The target is the FAD assembly factor SdhE from Rhodobacterales.

Target sequence: MSGIPYDQLKETPGAHAGETPEHRVKRLAMRSMRRGIKEMDIILTRYADDHLEDMSADELDLYEALLGENDQDLYQWVSGQQDAPEALSELISRIANHMQSR

Starting binder: SDEEDDEWFEEMLRRVAEYRRERLAAARAGGEETEDEVEAILIELVESIKRMYEKMKRRRAARQ

Modelled complex:
Amino acid sequence: MSGIPYDQLKETPGAHAGETPEHRVKRLAMRSMRRGIKEMDIILTRYADDHLEDMSADELDLYEALLGENDQDLYQWVSGQQDAPEALSELISRIANHMQSR
Amino acid sequence: SDEEDDEWFEEMLRRVAEYRRERLAAARAGGEETEDEVEAILIELVESIKRMYEKMKRRRAARQ
């Protein structure tokens, strides 16, 4: 029951067909260290450390889509400088809250 | 498998080493970050990677 409007996102989740859930978690953990704006690599790596292995398939789809966005957009959304896309809004709020509670 | 977990860990550490070289070079060239700030970030990244690796090992042991 994934109703996410993926046409609003820069990357389609599930691009690695046939990948095991374990391999998917490892791949997404690597992508969380993005080599972009330093604050985003810390924010996303900390979030992945705490949550990635407990995400459902639907949550992993959404997280993977988020990782397809550029770091400047992500930072503006997480910091509240701009509204996140509807498809990512809840996840962005969870990441922002996690950032402040750590 | 243990081999796959070890390979993942080694790859993550290799990426941190590349990250360190790039960020330290930028700091030495007068970039936004100081060398001390870069090293602090690297310590946090390495600790997160170690925790994820330990979780992988614990989950594998629990299945056995």

Every structure and every verdict on binding here comes from computation, not measurement.

## Trial 1

Q: Is Glu18→Lys/Glu22→Leu/Glu44→Gln a set of binder swaps I'd regret ordering?

A: Probably; predicted binding gets far worse. On the binder's first helix, Glu18 has no steady partner and Glu22 pairs with target Arg35; on its second, Glu44 pairs with target Arg46. Removing both salt-bridging charges may explain why the variant has no reliable pose.

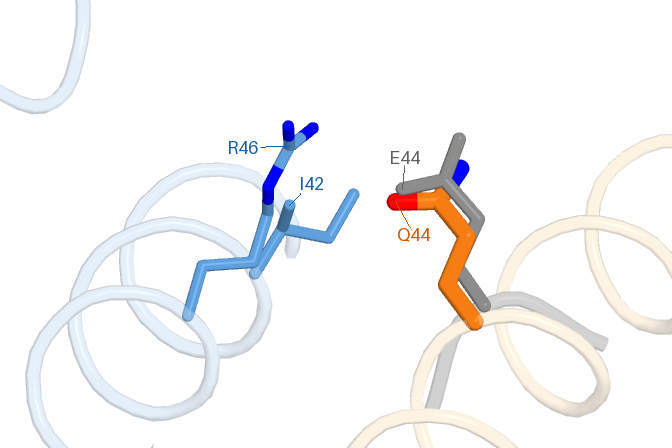
Glu44→Gln near target Ile42 and Arg46, with the old side chain gray, the new one orange and target residues blue. Throughout, dashed lines are the polar contacts of just the one model drawn; the discussion ignores those that don't recur across predictions.

## Trial 2

Q: Assuming Met12→Leu/Ile41→Leu/Met52→Tyr were built, would it beat the parent sequence, our best so far?

A: Probably not; it is predicted to fall short. Binder Met12 rests on target Met30, Ile41 on target Lys38 and Ile42, and Met52 on target Asp49. The new shapes may fit less well, but the variant's placement is too uncertain to tell.

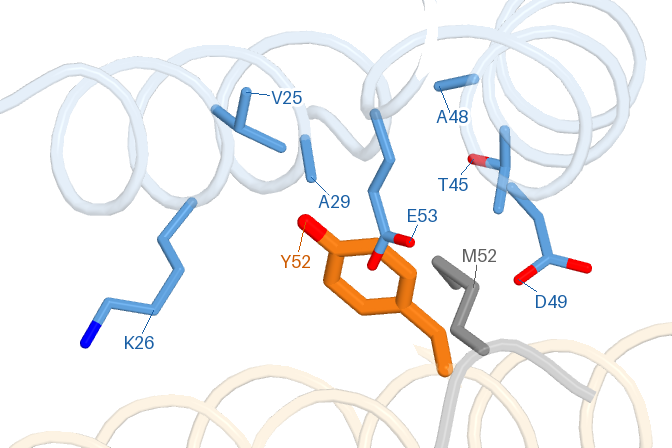
Met52→Tyr among target Ala29, Ala48 and Asp49.

## Trial 3

Q: Would you expect Glu4→Leu/Lys55→Asn/Arg63→His to loosen the binder's hold?

A: Yes, the modelled hold loosens, leaving no dependable pose. Binder Glu4 and Arg63 merely lie near target Glu22, while Lys55 bonds to the side chain and backbone of target Asp49. Neutral asparagine cannot keep that salt bridge, though any of the swaps could be responsible.

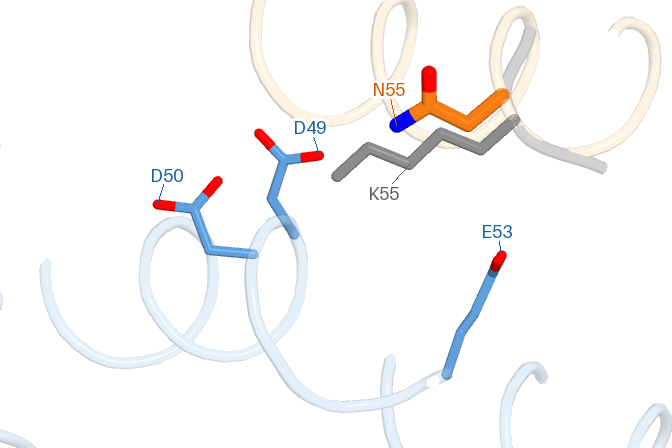
Lys55→Asn beside target Asp49, Asp50 and Glu53.

## Trial 4

Q: Is binding better after Val16→Phe/Ser48→Ala/Arg59→Lys, or not?

A: Better, the prediction says, and this becomes the parent sequence. Binder Phe16 only grazes target Met33, where valine packed, and Ala48 keeps serine's contact with target Asp49. Lys59 retains arginine's salt bridge to target Glu53 and adds a hydrogen bond to its backbone, but drops target Asp54. Elsewhere, binder Ile49 replaces Leu45 against target Met33. No single swap can take the credit.

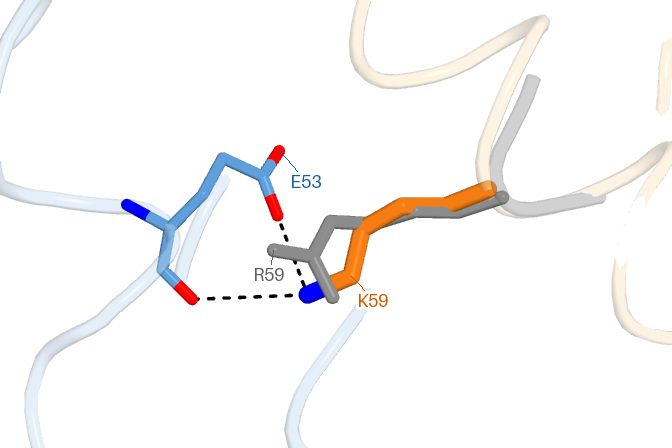
Arg59→Lys beside target Glu53, with the old binder laid onto the new pose.

## Trial 5

Q: Does Ala48→Asp make this a better binder?

A: No, a far worse one by prediction, with no convincing pose. Binder Ala48, midway along the second helix, lies against target Asp49. Aspartate there would press one negative charge against another, so repulsion is the likely cause.

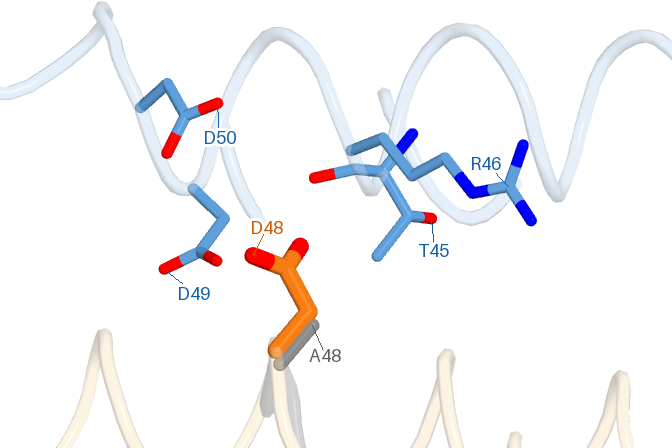
Ala48→Asp near target Thr45 and Asp49, with the variant laid onto the earlier pose.

## Trial 6

Q: Would I regret ordering Met56→Phe?

A: No, it improves predicted binding and is carried forward. Late in the binder's second helix, Met56 leans on target Lys26; phenylalanine also reaches target Val25 and Glu53. The broad, rigid ring probably covers more nonpolar surface, including the carbon stems of the charged residues.

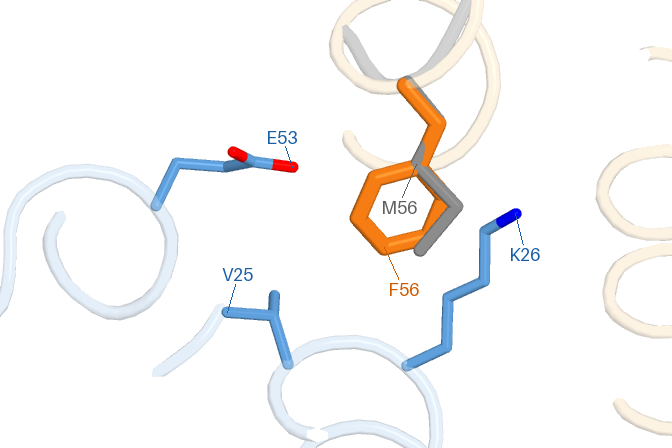
Met56→Phe with target Val25, Lys26 and Glu53.

## Trial 7

Q: If we built Glu33→Met/Lys55→Glu/Phe56→Ile, would it outbind the parent sequence?

A: Probably not; it is computed to fall far short, without settling anywhere reliably. Glu33, in the binder's loop, only brushes target Lys38. The likelier costs are an acid at position 55 facing target Asp49 and the loss of the ring at 56.

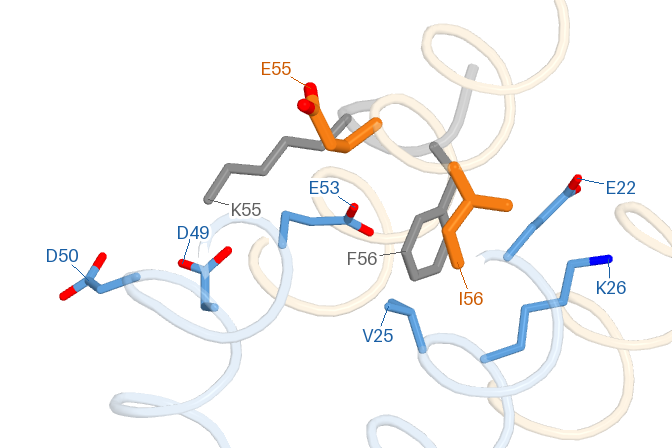
Phe56→Ile/Lys55→Glu near target Val25, Lys26, Asp49 and Glu53.

## Trial 8

Q: Should we expect Glu44→Ser/Ala48→Arg/Met52→Trp to weaken the grip?

A: Yes, the predicted grip weakens greatly, and the new contacts are uncertain. Serine cannot keep binder Glu44's salt bridge to target Arg46. Binder Ala48 and Met52 both sit against the target helix bearing Asp49, where much bulkier replacements may not fit.

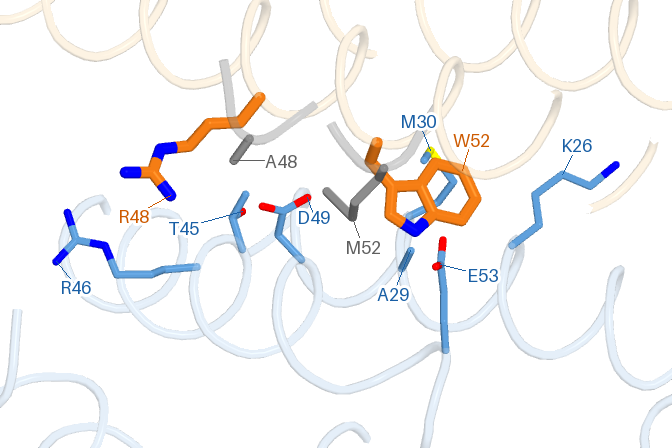
Met52→Trp/Ala48→Arg near target Ala29, Thr45, Arg46 and Asp49.

## Trial 9

Q: After Glu11→Ser/Tyr19→Glu/Phe56→Ser, is binding better or not?

A: It is predicted to be far worse, with no trustworthy pose. Binder Glu11 touches target Met30, and Tyr19 lies against target Met33, Lys38 and Asp41. Removing the rings at 19 and 56 plausibly costs packing on both helices, and the new glutamate may repel target Asp41.

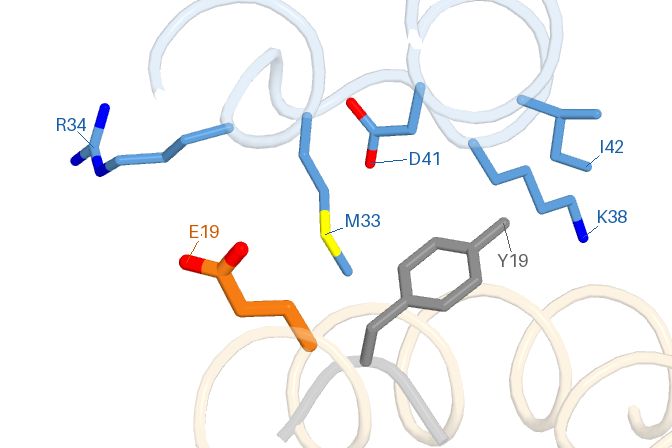
Tyr19→Glu near target Met33, Lys38 and Asp41, with the variant laid onto the earlier pose.

## Trial 10

Q: Does Tyr19→Leu/Lys55→Phe/Arg60→Ser give us a better binder?

A: No, a much worse one as modelled. Binder Leu19 still meets target Lys38 and Asp41, but loses target Met33 and tyrosine's hydrogen bond to the Lys38 backbone. Phe55 trades lysine's bonds to target Asp49 for contact with target Glu53, and Ser60 has no partner where arginine sat near target Lys26. The lost polar bonds may together explain the drop.

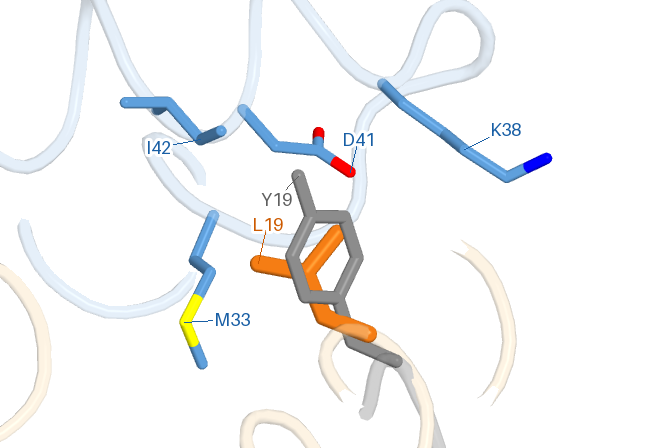
Tyr19→Leu with target Met33, Lys38, Asp41 and Ile42.

## Trial 11

Q: Is Leu45→Lys an order I'd regret?

A: No, predicted binding improves greatly, and the swap joins the parent sequence. On the binder's second helix, Leu45 simply rests on target Thr45. Lysine hydrogen-bonds to that threonine and to the backbone of target Met33, and forms a salt bridge with target Asp41. Its long stem apparently delivers a positive charge to oxygen atoms that leucine cannot satisfy.

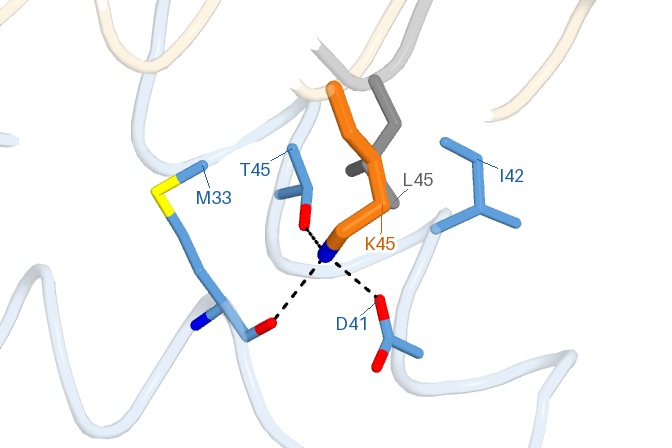
Leu45→Lys among target Met33, Asp41, Ile42 and Thr45.

## Trial 12

Q: Supposing Glu4→Gln were made, would it beat the parent sequence?

A: Probably not; they are predicted to be about even, so Glu4 stays. Near the start of the binder, either side chain only skims target Lys26, which may be why the charge matters little.

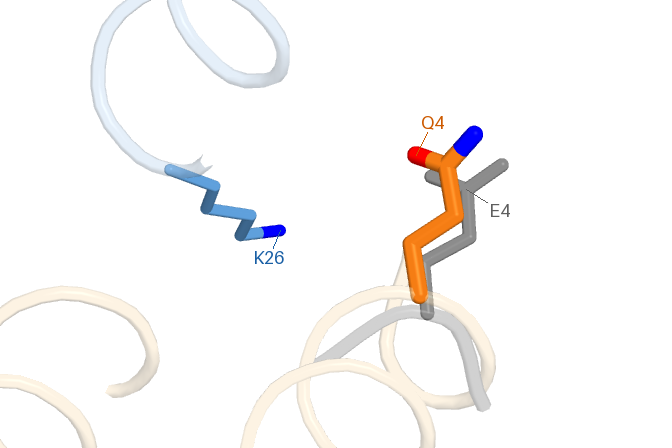
Glu4→Gln beside target Lys26.

## Trial 13

Q: Would you expect Tyr19→Trp/Ala40→Arg/Lys55→Ile to loosen the hold?

A: No, the computed hold tightens, and all three swaps are kept. Binder Trp19 hydrogen-bonds to target Asp41, which tyrosine only packs against in the parent sequence; the ring NH is a natural donor for an acid. Arg40, like alanine, makes no steady contact. Ile55 stays against target Glu53 but gives up the bonds to target Asp49, so those are dispensable here. Which swap helps remains open.

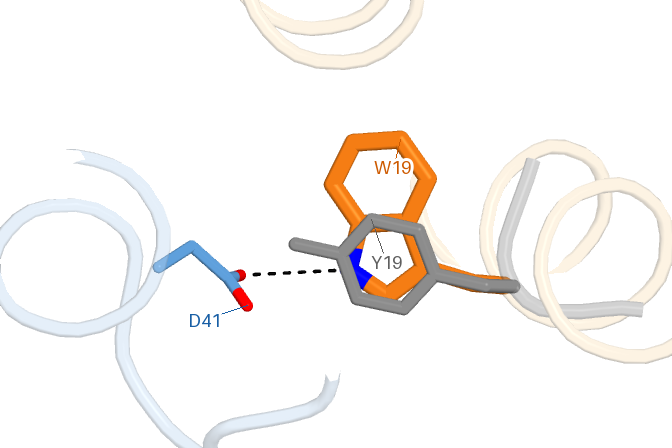
Tyr19→Trp beside target Asp41, with the old binder laid onto the new pose.

## Trial 14

Q: Is binding better after Lys45→Arg/Ile55→Phe/Arg60→Ile, or not?

A: It comes out far worse in the prediction, with no credible pose. Arginine keeps binder Lys45's charge, but its broad tip may not fit by target Met33 and Asp41. The other swaps add bulk against target Glu53 and remove binder Arg60's salt bridge to target Glu22, so the blame may be shared.

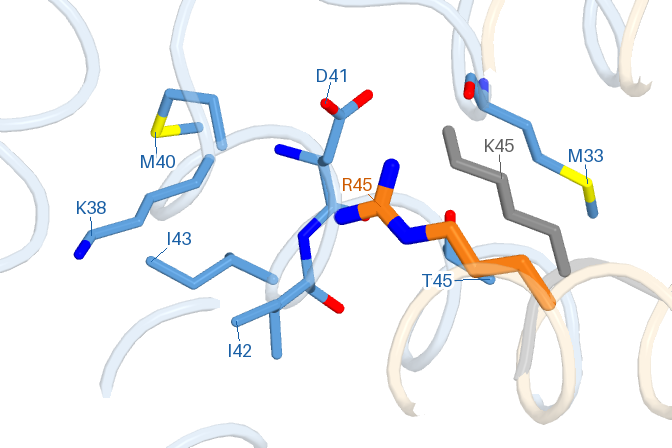
Lys45→Arg near target Met33, Asp41 and Thr45, with the variant laid onto the earlier pose.

## Trial 15

Q: Does Lys45→Tyr/Phe56→Gln/Lys59→Arg improve the binder?

A: No, it is expected to bind far worse and cannot be placed reliably. Tyrosine lacks the charge that pairs with target Asp41, and glutamine lacks the ring that covers target Val25 and Lys26. Arginine at binder position 59 pairs with target Glu53 in the starting design, making it a weaker suspect.

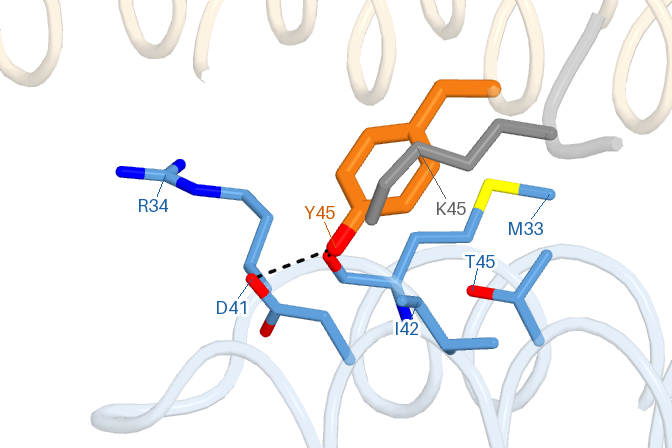
Lys45→Tyr near target Met33, Asp41 and Thr45.

## Trial 16

Q: Would I be sorry to have ordered Ile49→Tyr?

A: Probably; predicted binding falls sharply. On the binder's second helix, either residue contacts target Met33, so that contact does not explain it. Binder Met12 loses target Ala29, however, and binder Arg23 loses its hydrogen bond to target Arg35. Perhaps the larger ring nudges the first helix aside.

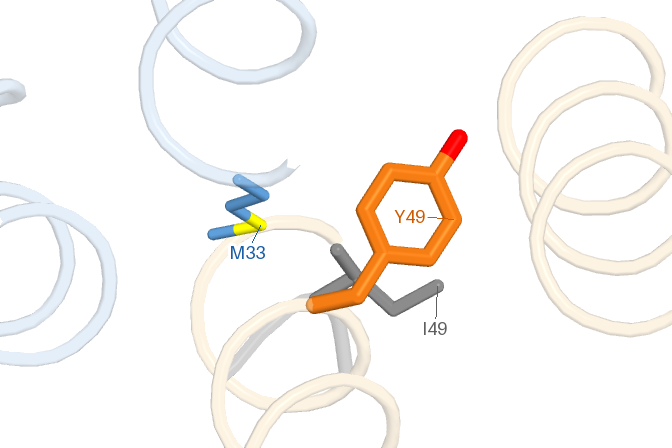
Ile49→Tyr beside target Met33.

## Trial 17

Q: Assuming Arg23→His/Glu33→Asp/Phe56→His were built, would it beat the parent sequence?

A: Probably not; the prediction puts it far behind. Binder His23 loses arginine's salt bridge to target Asp41 and hydrogen bond to the backbone of target Arg35. His56 keeps target Lys26 and hydrogen-bonds to target Glu53, but leaves target Glu22 and Val25. A new salt bridge from binder Asp33 to target Lys38 apparently cannot compensate.

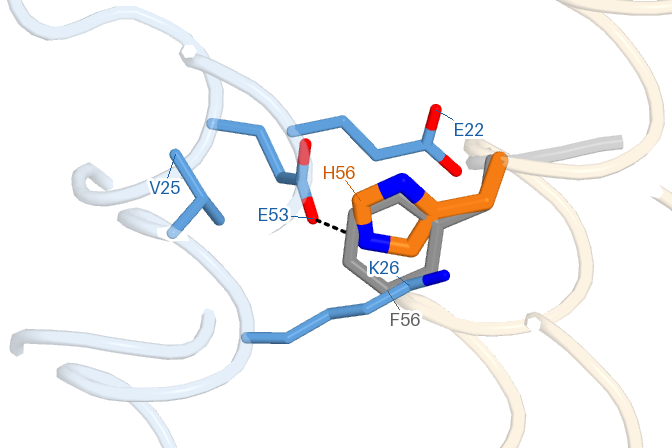
Phe56→His with target Glu22, Val25, Lys26 and Glu53.

## What the target wants

The best design comes from trial 13 and is predicted to bind far better than the start. It carries Val16→Phe/Tyr19→Trp/Ala40→Arg/Leu45→Lys/Ser48→Ala/Lys55→Ile/Met56→Phe/Arg59→Lys.

Final binder: SDEEDDEWFEEMLRRFAEWRRERLAAARAGGEETEDEVERILIEKVEAIKRMYEIFKRKRAARQ

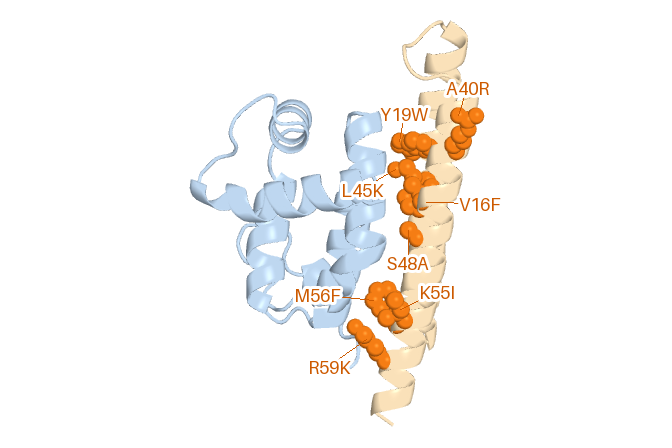
The final complex, with the target pale blue, the binder pale orange and side chains that differ from the start as orange spheres.

The predictions most clearly favor lysine at binder position 45, reaching target Asp41 and the Met33 backbone, and phenylalanine at 56, covering target Val25 and Lys26. Single swaps also favor small, neutral alanine over aspartate at 48, opposite target Asp49, and isoleucine over tyrosine at 49, against target Met33.

With less certainty, since the evidence comes from combined swaps, they favor a hydrogen-bonding aromatic at binder position 19 and arginine at 23, both engaging target Asp41. The same goes for glutamate at 44 facing target Arg46, flexible methionine at 52 against target Ala29 and Met33, and lysine at 59 facing target Glu53.

The changes to avoid, as modelled, are acids facing target Asp41 or Asp49, bulky residues at binder positions 48, 49 and 52, and loss of the rings at 19 and 56.